The binder covered a largely hydrophobic surface on its target, a protein of the polyketide cyclase / dehydrase and lipid transport family. The surface comprised a helical stretch, several strands and leucine-rich loops, with charged residues scattered among them. The binder was a 64-residue minibinder of three helices. All structures and outcomes described here were computed by structure prediction, and none was measured in a laboratory.

Target sequence: MSTDPVARLRVMAAGLGAALYAEERIALPYEQVWAVASDLSGELPYLIPLLREFRVPPGDSDRKTALAVGPLGTRDTFEVRLAPGWCLMQSGLVVGGMAAVREGDGTRFAMLGTTRPFALRPVQRAYTTLLGRRRARAFVRAVEQRARLRPPAD

Starting binder sequence: MSDVEAIEEFLEEEIEILEKIKKENPDDEEIVREVEIVVKALRKIIEDARNGKNLRKYFLIFIV

Co-folded model of the target and the binder:
């Protein structure tokens, strides 16, 4: 019956042992929240502190190759799957994801972020152990803040 | 704000949080050791940024 993308992301995060995971209610309508999350080129640089640009090619494909640009010329390429309430972004180094579902007059929103196992370094493991929950929650708060700035649909 | 300034600002805030965690948990040997490792690594990134070094190997920290 129900295809709950947030539950799907939660299971995926558990299976990956994701270093970053947060799942929270945002007291804004689903359409407003997902408009922010799904506008990858326009919003990800506001949601991820040091991401300068996320270039997604134009077109209607639900599967795209994107270029992530960080500071001082740093770059990586992501394979992106984007569907209503579901986004998965993967590079050779990182798996990131977002999901959203309507919950009453609000939204249940989740995110995950983790390194692929062969890319994991002890320093990065310690970093995510100490700060990962804080980073994940900050991302969700950033989505909420950006959503509040958008004009309402119509 | 320049890229170097943005990296400095972000990482210095993270270092402050980490140092507070260490200060609040002085008897937890694993936490203290992990904080010291990470703080050292973050300070190295700041120094490399100031010195114009290639930061490609640090990209994961910037986007995760």
């Amino acid at each position: 019956m129900s295809t709950d993308p947030v539950a799907r992301l939660r299971v995926m995060a558990a299976g990956l042992g994701a270093a970053l995971y947060a799942e929270e209610r945002i007291a804004l309508p689903y359409e407003q929240v997902w408009a922010v999350a799904s506008d990858l080129s326009g919003e990800l640089p506001y949601l991820i502190p040091l991401l300068r640009e996320f270039r997604v090619p134009p077109g209607d494909s639900d599967r795209k190759t994107a270029l992530a640009v960080g500071p001082l010329g740093t770059r990586d390429t992501f394979e992106v799957r984007l569907a209503p309430g579901w986004c998965l972004m993967q590079s050779g180094l990182v798996v990131g994801g977002m999901a959203a579902v309507r919950e009453g007059d609000g939204t249940r929103f989740a995110m995950l972020g983790t390194t692929r196992p062969f890319a994991l370094r002890p320093v990065q493991r310690a970093y995510t152990t100490l700060l990962g929950r804080r980073r994940a929650r900050a991302f969700v708060r950033a989505v909420e803040q950006r959503a509040r700035l958008r004009p309402p649909a119509d | 704000m320049s890229d170097v300034e943005a990296i400095e600002e972000f990482l210095e805030e993270e270092i402050e949080i980490l140092e507070k965690i260490k200060k609040e948990n002085p008897d937890d040997e694993e936490i203290v050791r992990e904080v010291e490792i990470v703080v050292k690594a973050l300070r190295k990134i700041i120094e490399d940024a100031r010195n114009g070094k290639n930061l490609r190997k640090y990209f994961l920290i910037f986007i995760v």

At the outset, the binder's first helix ran from the target's Arg52, Pro71 and Leu72 to its Tyr127 and Leu131. The second helix rested on target residues Ala126, Tyr127 and Leu130, and the third reached across the strands. Each candidate carried mutations in the binder and was compared with the baseline, the best design up to that point.

Phe59Trp, in the third helix, was predicted to boost binding. Phenylalanine had lain against the target's Ala68 and Thr74 through Asp76. Tryptophan gave up Arg75 but added Val69, Gly70 and a hydrogen bond to Asp76. A broader ring with a hydrogen-bond donor probably suited this partly polar patch. The candidate became the baseline.

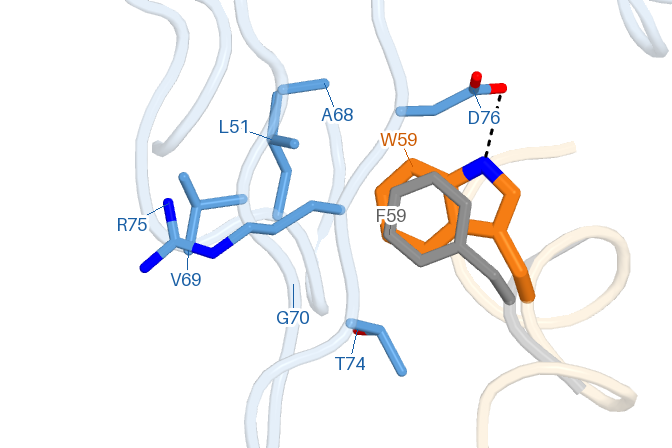
Phe59Trp beside target Ala68, Val69, Gly70, Thr74 and Asp76, with the old side chain gray, the new one orange and target residues blue. Here and below, any dashes link polar atoms that lie close in one sampled model; only those that persist from model to model count as bonds in the text.

With Asp3Asn, in the first helix, computed binding went down. Aspartate had formed a salt bridge with the target's Arg52 and a hydrogen bond to its Leu72 backbone. The neutral amide hydrogen-bonded to Arg52 but lost the backbone bond, suggesting that the carboxylate mattered.

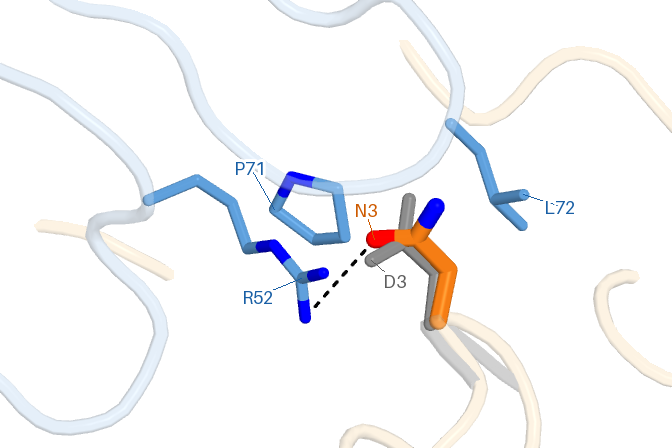
Asp3Asn with target Arg52, Pro71 and Leu72.

Ala6Lys was predicted to be tolerated, without gain, so the baseline stood. Alanine had only grazed the target's Leu50 and Arg52, and lysine grazed Leu50 alone, as befitted a peripheral position.

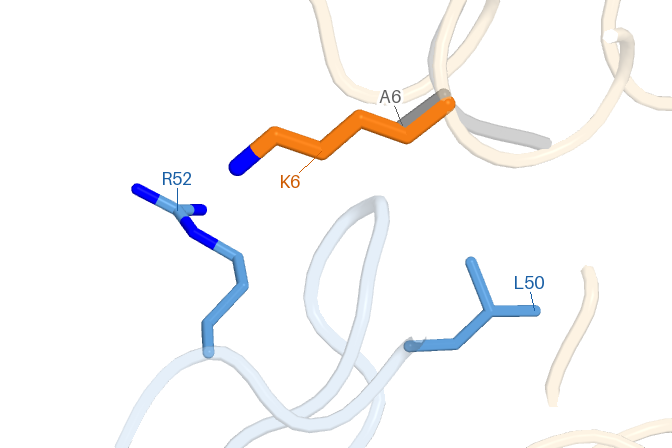
Ala6Lys near target Leu50 and Arg52.

Glu14Lys + Leu42Phe + Ile63Phe left computed binding about level and was not adopted. The binder's Lys14 lost glutamate's hydrogen bond to target Tyr127 and put a positive charge near Arg135. Phe42 kept leucine's contact with Tyr127, while Phe63 held the target's Val94 but lost Phe78. New contacts elsewhere may have offset these losses.

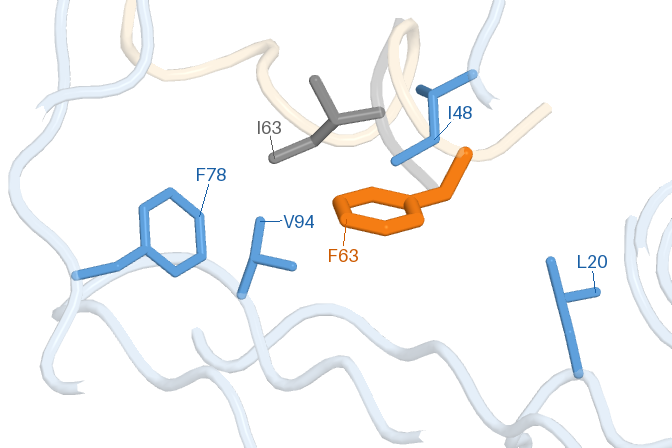
Ile63Phe among target Leu20, Ile48, Phe78 and Val94.

Val38Trp, in the second helix, was predicted to be severely damaging. Valine had sat against the target's Ala126 and Tyr127, whereas with tryptophan the binder could not be placed reliably. The closely apposed helices probably left no room for so large a ring.

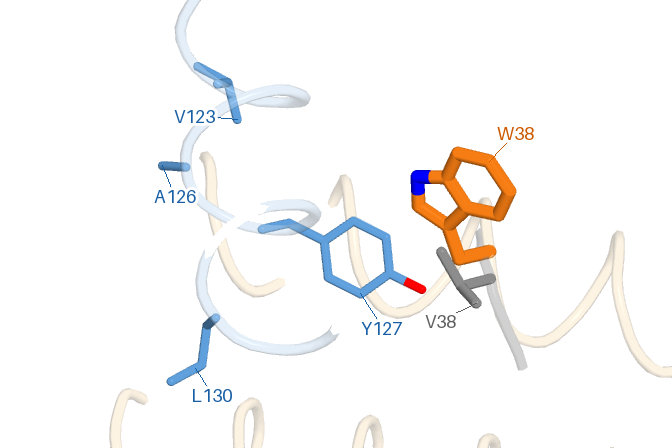
Val38Trp with target Val123, Ala126, Tyr127 and Leu130.

After Phe10Ile, computed binding was essentially unchanged, and the baseline was retained. Phenylalanine had touched the target's Pro49, Leu50 and Arg135, while isoleucine reached only Leu50. The binder's Ile7 also came against Leu50, perhaps compensating for the missing ring.

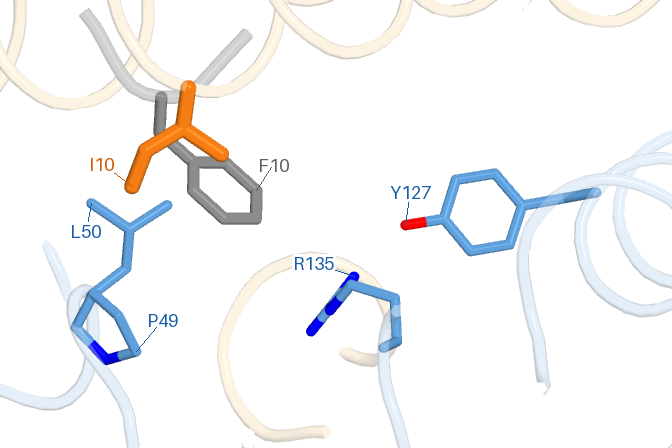
Phe10Ile beside target Pro49, Leu50, Tyr127 and Arg135.

Ile37Trp was predicted to diminish binding. Isoleucine had just brushed the target's Val123, and tryptophan spread over Pro122, Val123 and Ala126. However, the binder's Glu34 lost its contact with Ala126, and more distant contacts lapsed too. The added bulk may have disturbed the seating of the second helix.

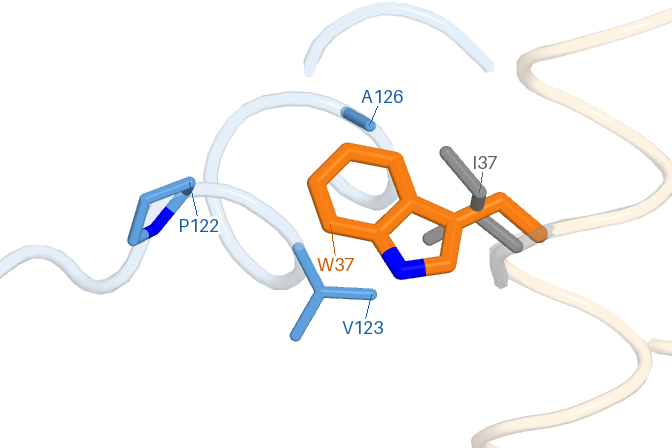
Ile37Trp against target Pro122, Val123 and Ala126.

Asp3Trp lowered computed binding. The ring reached the target's Leu50 and Gly70, but the salt bridge to Arg52 and the bond to the Leu72 backbone vanished, and the binder's Val4 left Leu72. Extra nonpolar contact apparently could not replace aspartate's polar interactions.

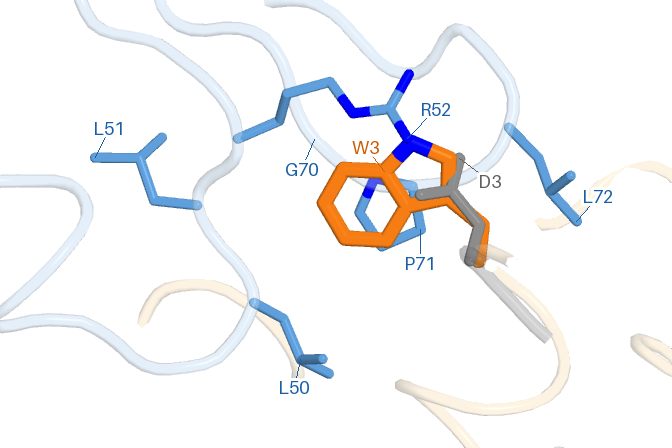
Asp3Trp with target Leu50, Arg52, Gly70, Pro71 and Leu72.

Phe62Leu, in the third helix, was predicted to be advantageous. Leucine kept phenylalanine's contact with the target's Leu50 and relinquished Pro71. Elsewhere, binder Trp59 lost its hydrogen bond to Asp76, while salt bridges joined binder Glu13 to target Arg134 and binder Arg56 to Asp76. The smaller side chain may have let the binder settle more comfortably. This candidate became the baseline.

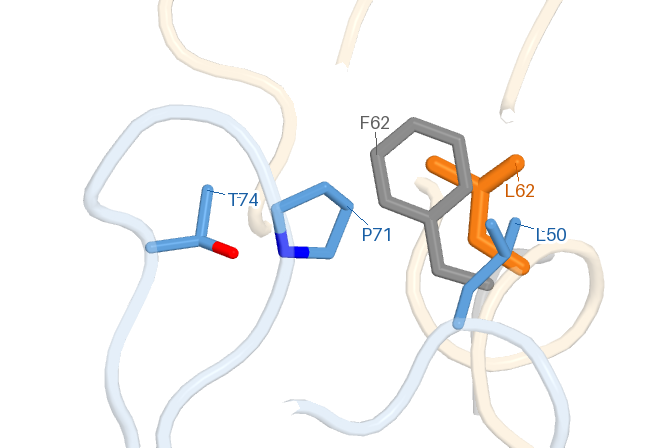
Phe62Leu near target Leu50, Pro71 and Thr74.

For Leu42Phe + Arg56Asn + Trp59Phe, computed binding went down. The binder's Phe42 still met target Tyr127, but Asn56 lacked arginine's salt bridge to Asp76 and its contact with Leu93. Phe59 lost the target's Val69, Gly70 and Phe78, along with the hydrogen bond that tryptophan had by then formed to Thr74. The decline agreed with the earlier advantage of tryptophan, though it could not be assigned to one mutation.

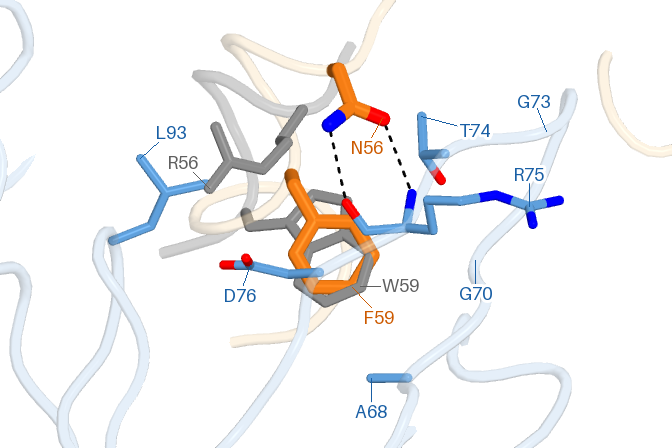
Trp59Phe + Arg56Asn with target Ala68, Gly70, Thr74, Arg75, Asp76 and Leu93.

Ile37Leu + Arg56Val + Leu60Phe raised computed binding, and all three mutations entered the baseline. The binder's Leu37 rested on target Pro122 and Val123, where isoleucine had made only glancing contact. Val56, in a loop, traded arginine's polar bonds for packing against the target's Thr74. Phe60 kept leucine's contacts with target Thr114, Thr115 and Gln124 and added Leu20. Better nonpolar coverage plausibly outweighed the lost salt bridges, but the individual contributions were unresolved.

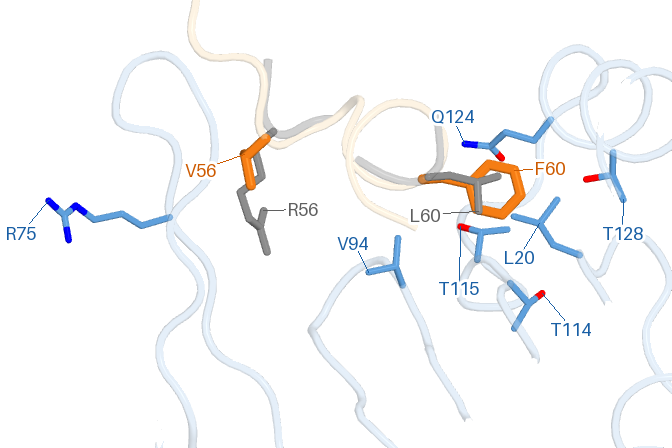
Leu60Phe + Arg56Val with target Leu20, Arg75, Thr114, Thr115 and Gln124.

Val4Leu + Ile7Phe + Glu14Asp, all in the first helix, was predicted to diminish binding sharply. The larger residues at binder positions 4 and 7 reached no new partners. The shorter Asp14 kept the hydrogen bond to target Tyr127 but lost the salt bridge that glutamate made with Arg135 in this baseline. Because a candidate with Lys14 had been tolerated, that loss seemed an incomplete explanation, and crowding near the target's Leu72 may have contributed.

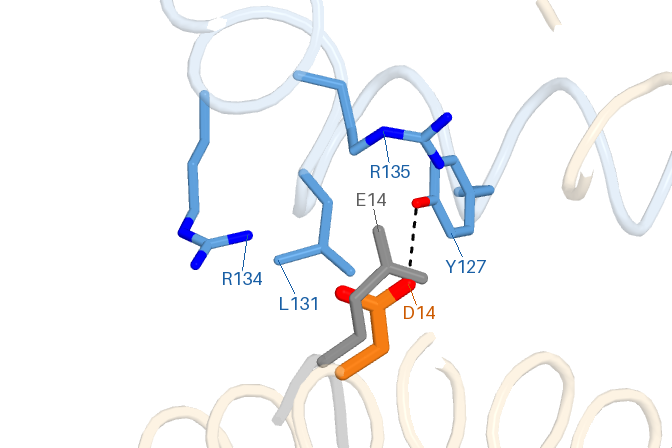
Glu14Asp beside target Tyr127, Leu131, Arg134 and Arg135.

Leu62Phe, a return to the starting residue, was predicted to be damaging. The ring regained the target's Pro71, but binder Trp59 lost Val69 and Phe78 and switched its hydrogen bond from Thr74 to Asp76. This supported the inference that leucine allowed the nearby tryptophan a better fit.

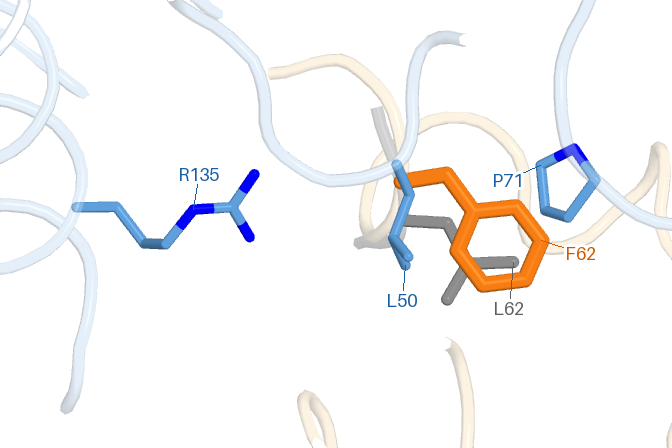
Leu62Phe near target Leu50, Pro71 and Arg135.

With Asp3Tyr + Ile7Met + Ile63Phe, computed binding fell steeply, and the binder shifted on the target. Its Tyr3 hydrogen-bonded to the target's Leu50 backbone but lacked the Arg52 salt bridge, and Met7 lost Leu72. Phe63 exchanged the target's Leu50 for Ala68 and Thr74. Losing the aspartate probably accounted for part of the fall, with the rest uncertain.

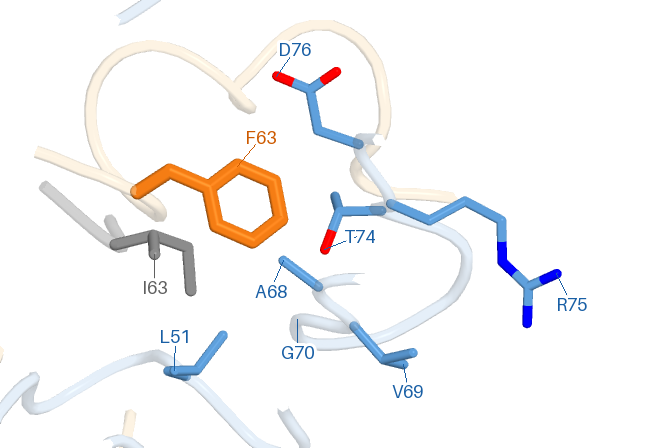
Ile63Phe among target Leu51, Ala68, Thr74 and Asp76.

Ile7Leu + Glu14Pro + Lys57Arg was predicted to diminish binding. The binder's Leu7 withdrew from target Pro71 and Leu72 and scarcely reached Leu50. Pro14 abandoned glutamate's bonds to Tyr127 and Arg135, and proline also tends to disrupt helices. Arg57, like the lysine before it, hardly met the target, so the first-helix mutations were the likelier causes.

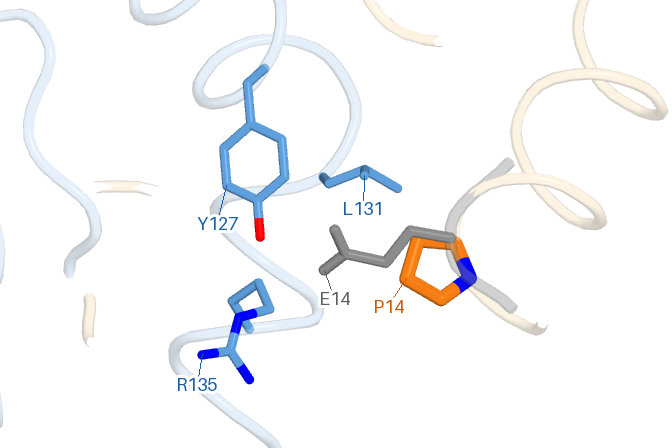
Glu14Pro with target Tyr127, Leu131 and Arg135.

Glu34Arg made no appreciable difference to computed binding and was not kept. Arginine preserved glutamate's contact with the target's Ala126 and added Leu130. These nonpolar partners offered neither charge a counterpart, which probably explained the indifference.

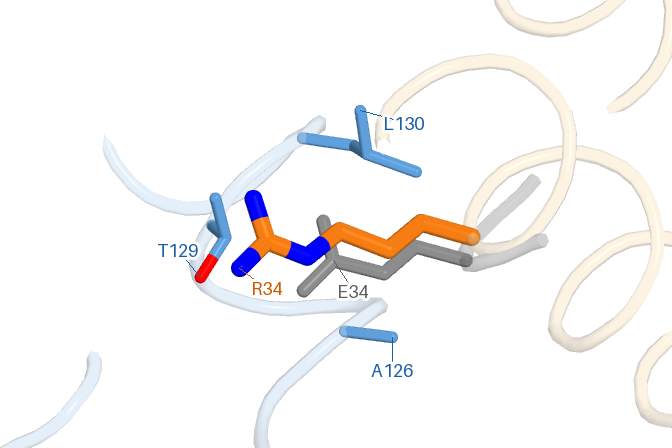
Glu34Arg beside target Ala126, Thr129 and Leu130.

The best design overall combined Ile37Leu + Arg56Val + Trp at position 59 (Phe59Trp) + Leu60Phe + Phe62Leu. Its interface was modelled with confidence, and its predicted binding was far better than that of the starting binder.

Final binder sequence: MSDVEAIEEFLEEEIEILEKIKKENPDDEEIVREVELVVKALRKIIEDARNGKNLVKYWFILIV

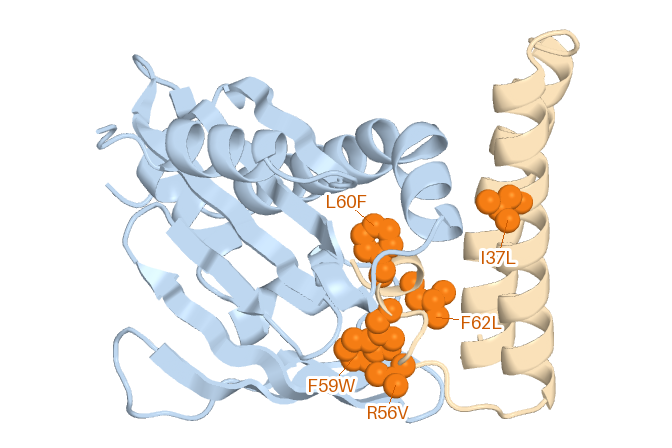
The final complex, with the target pale blue, the binder pale orange and the side chains that differ from the start as orange spheres.

The predictions favored a mostly nonpolar binder face with a few well-placed polar groups. The clearest preferences were for aspartate at binder position 3, paired with the target's Arg52; compact valine at 38, against Ala126 and Tyr127; tryptophan at 59, across the strands around Ala68 and Thr74; and leucine at 62, against Leu50. The binder's Leu37, Val56 and Phe60 were favored as a group. Its Ile7, on the target's loops, and Glu14, between Tyr127 and Arg135, appeared worth keeping, although neither was varied alone. Binder positions 6, 10 and 34 accepted the substitutions tried. The predictions argued against removing the charge at position 3, placing tryptophan at 37 or 38, or restoring phenylalanine at 62, and they favored larger side chains only where the target seemed to have room for them.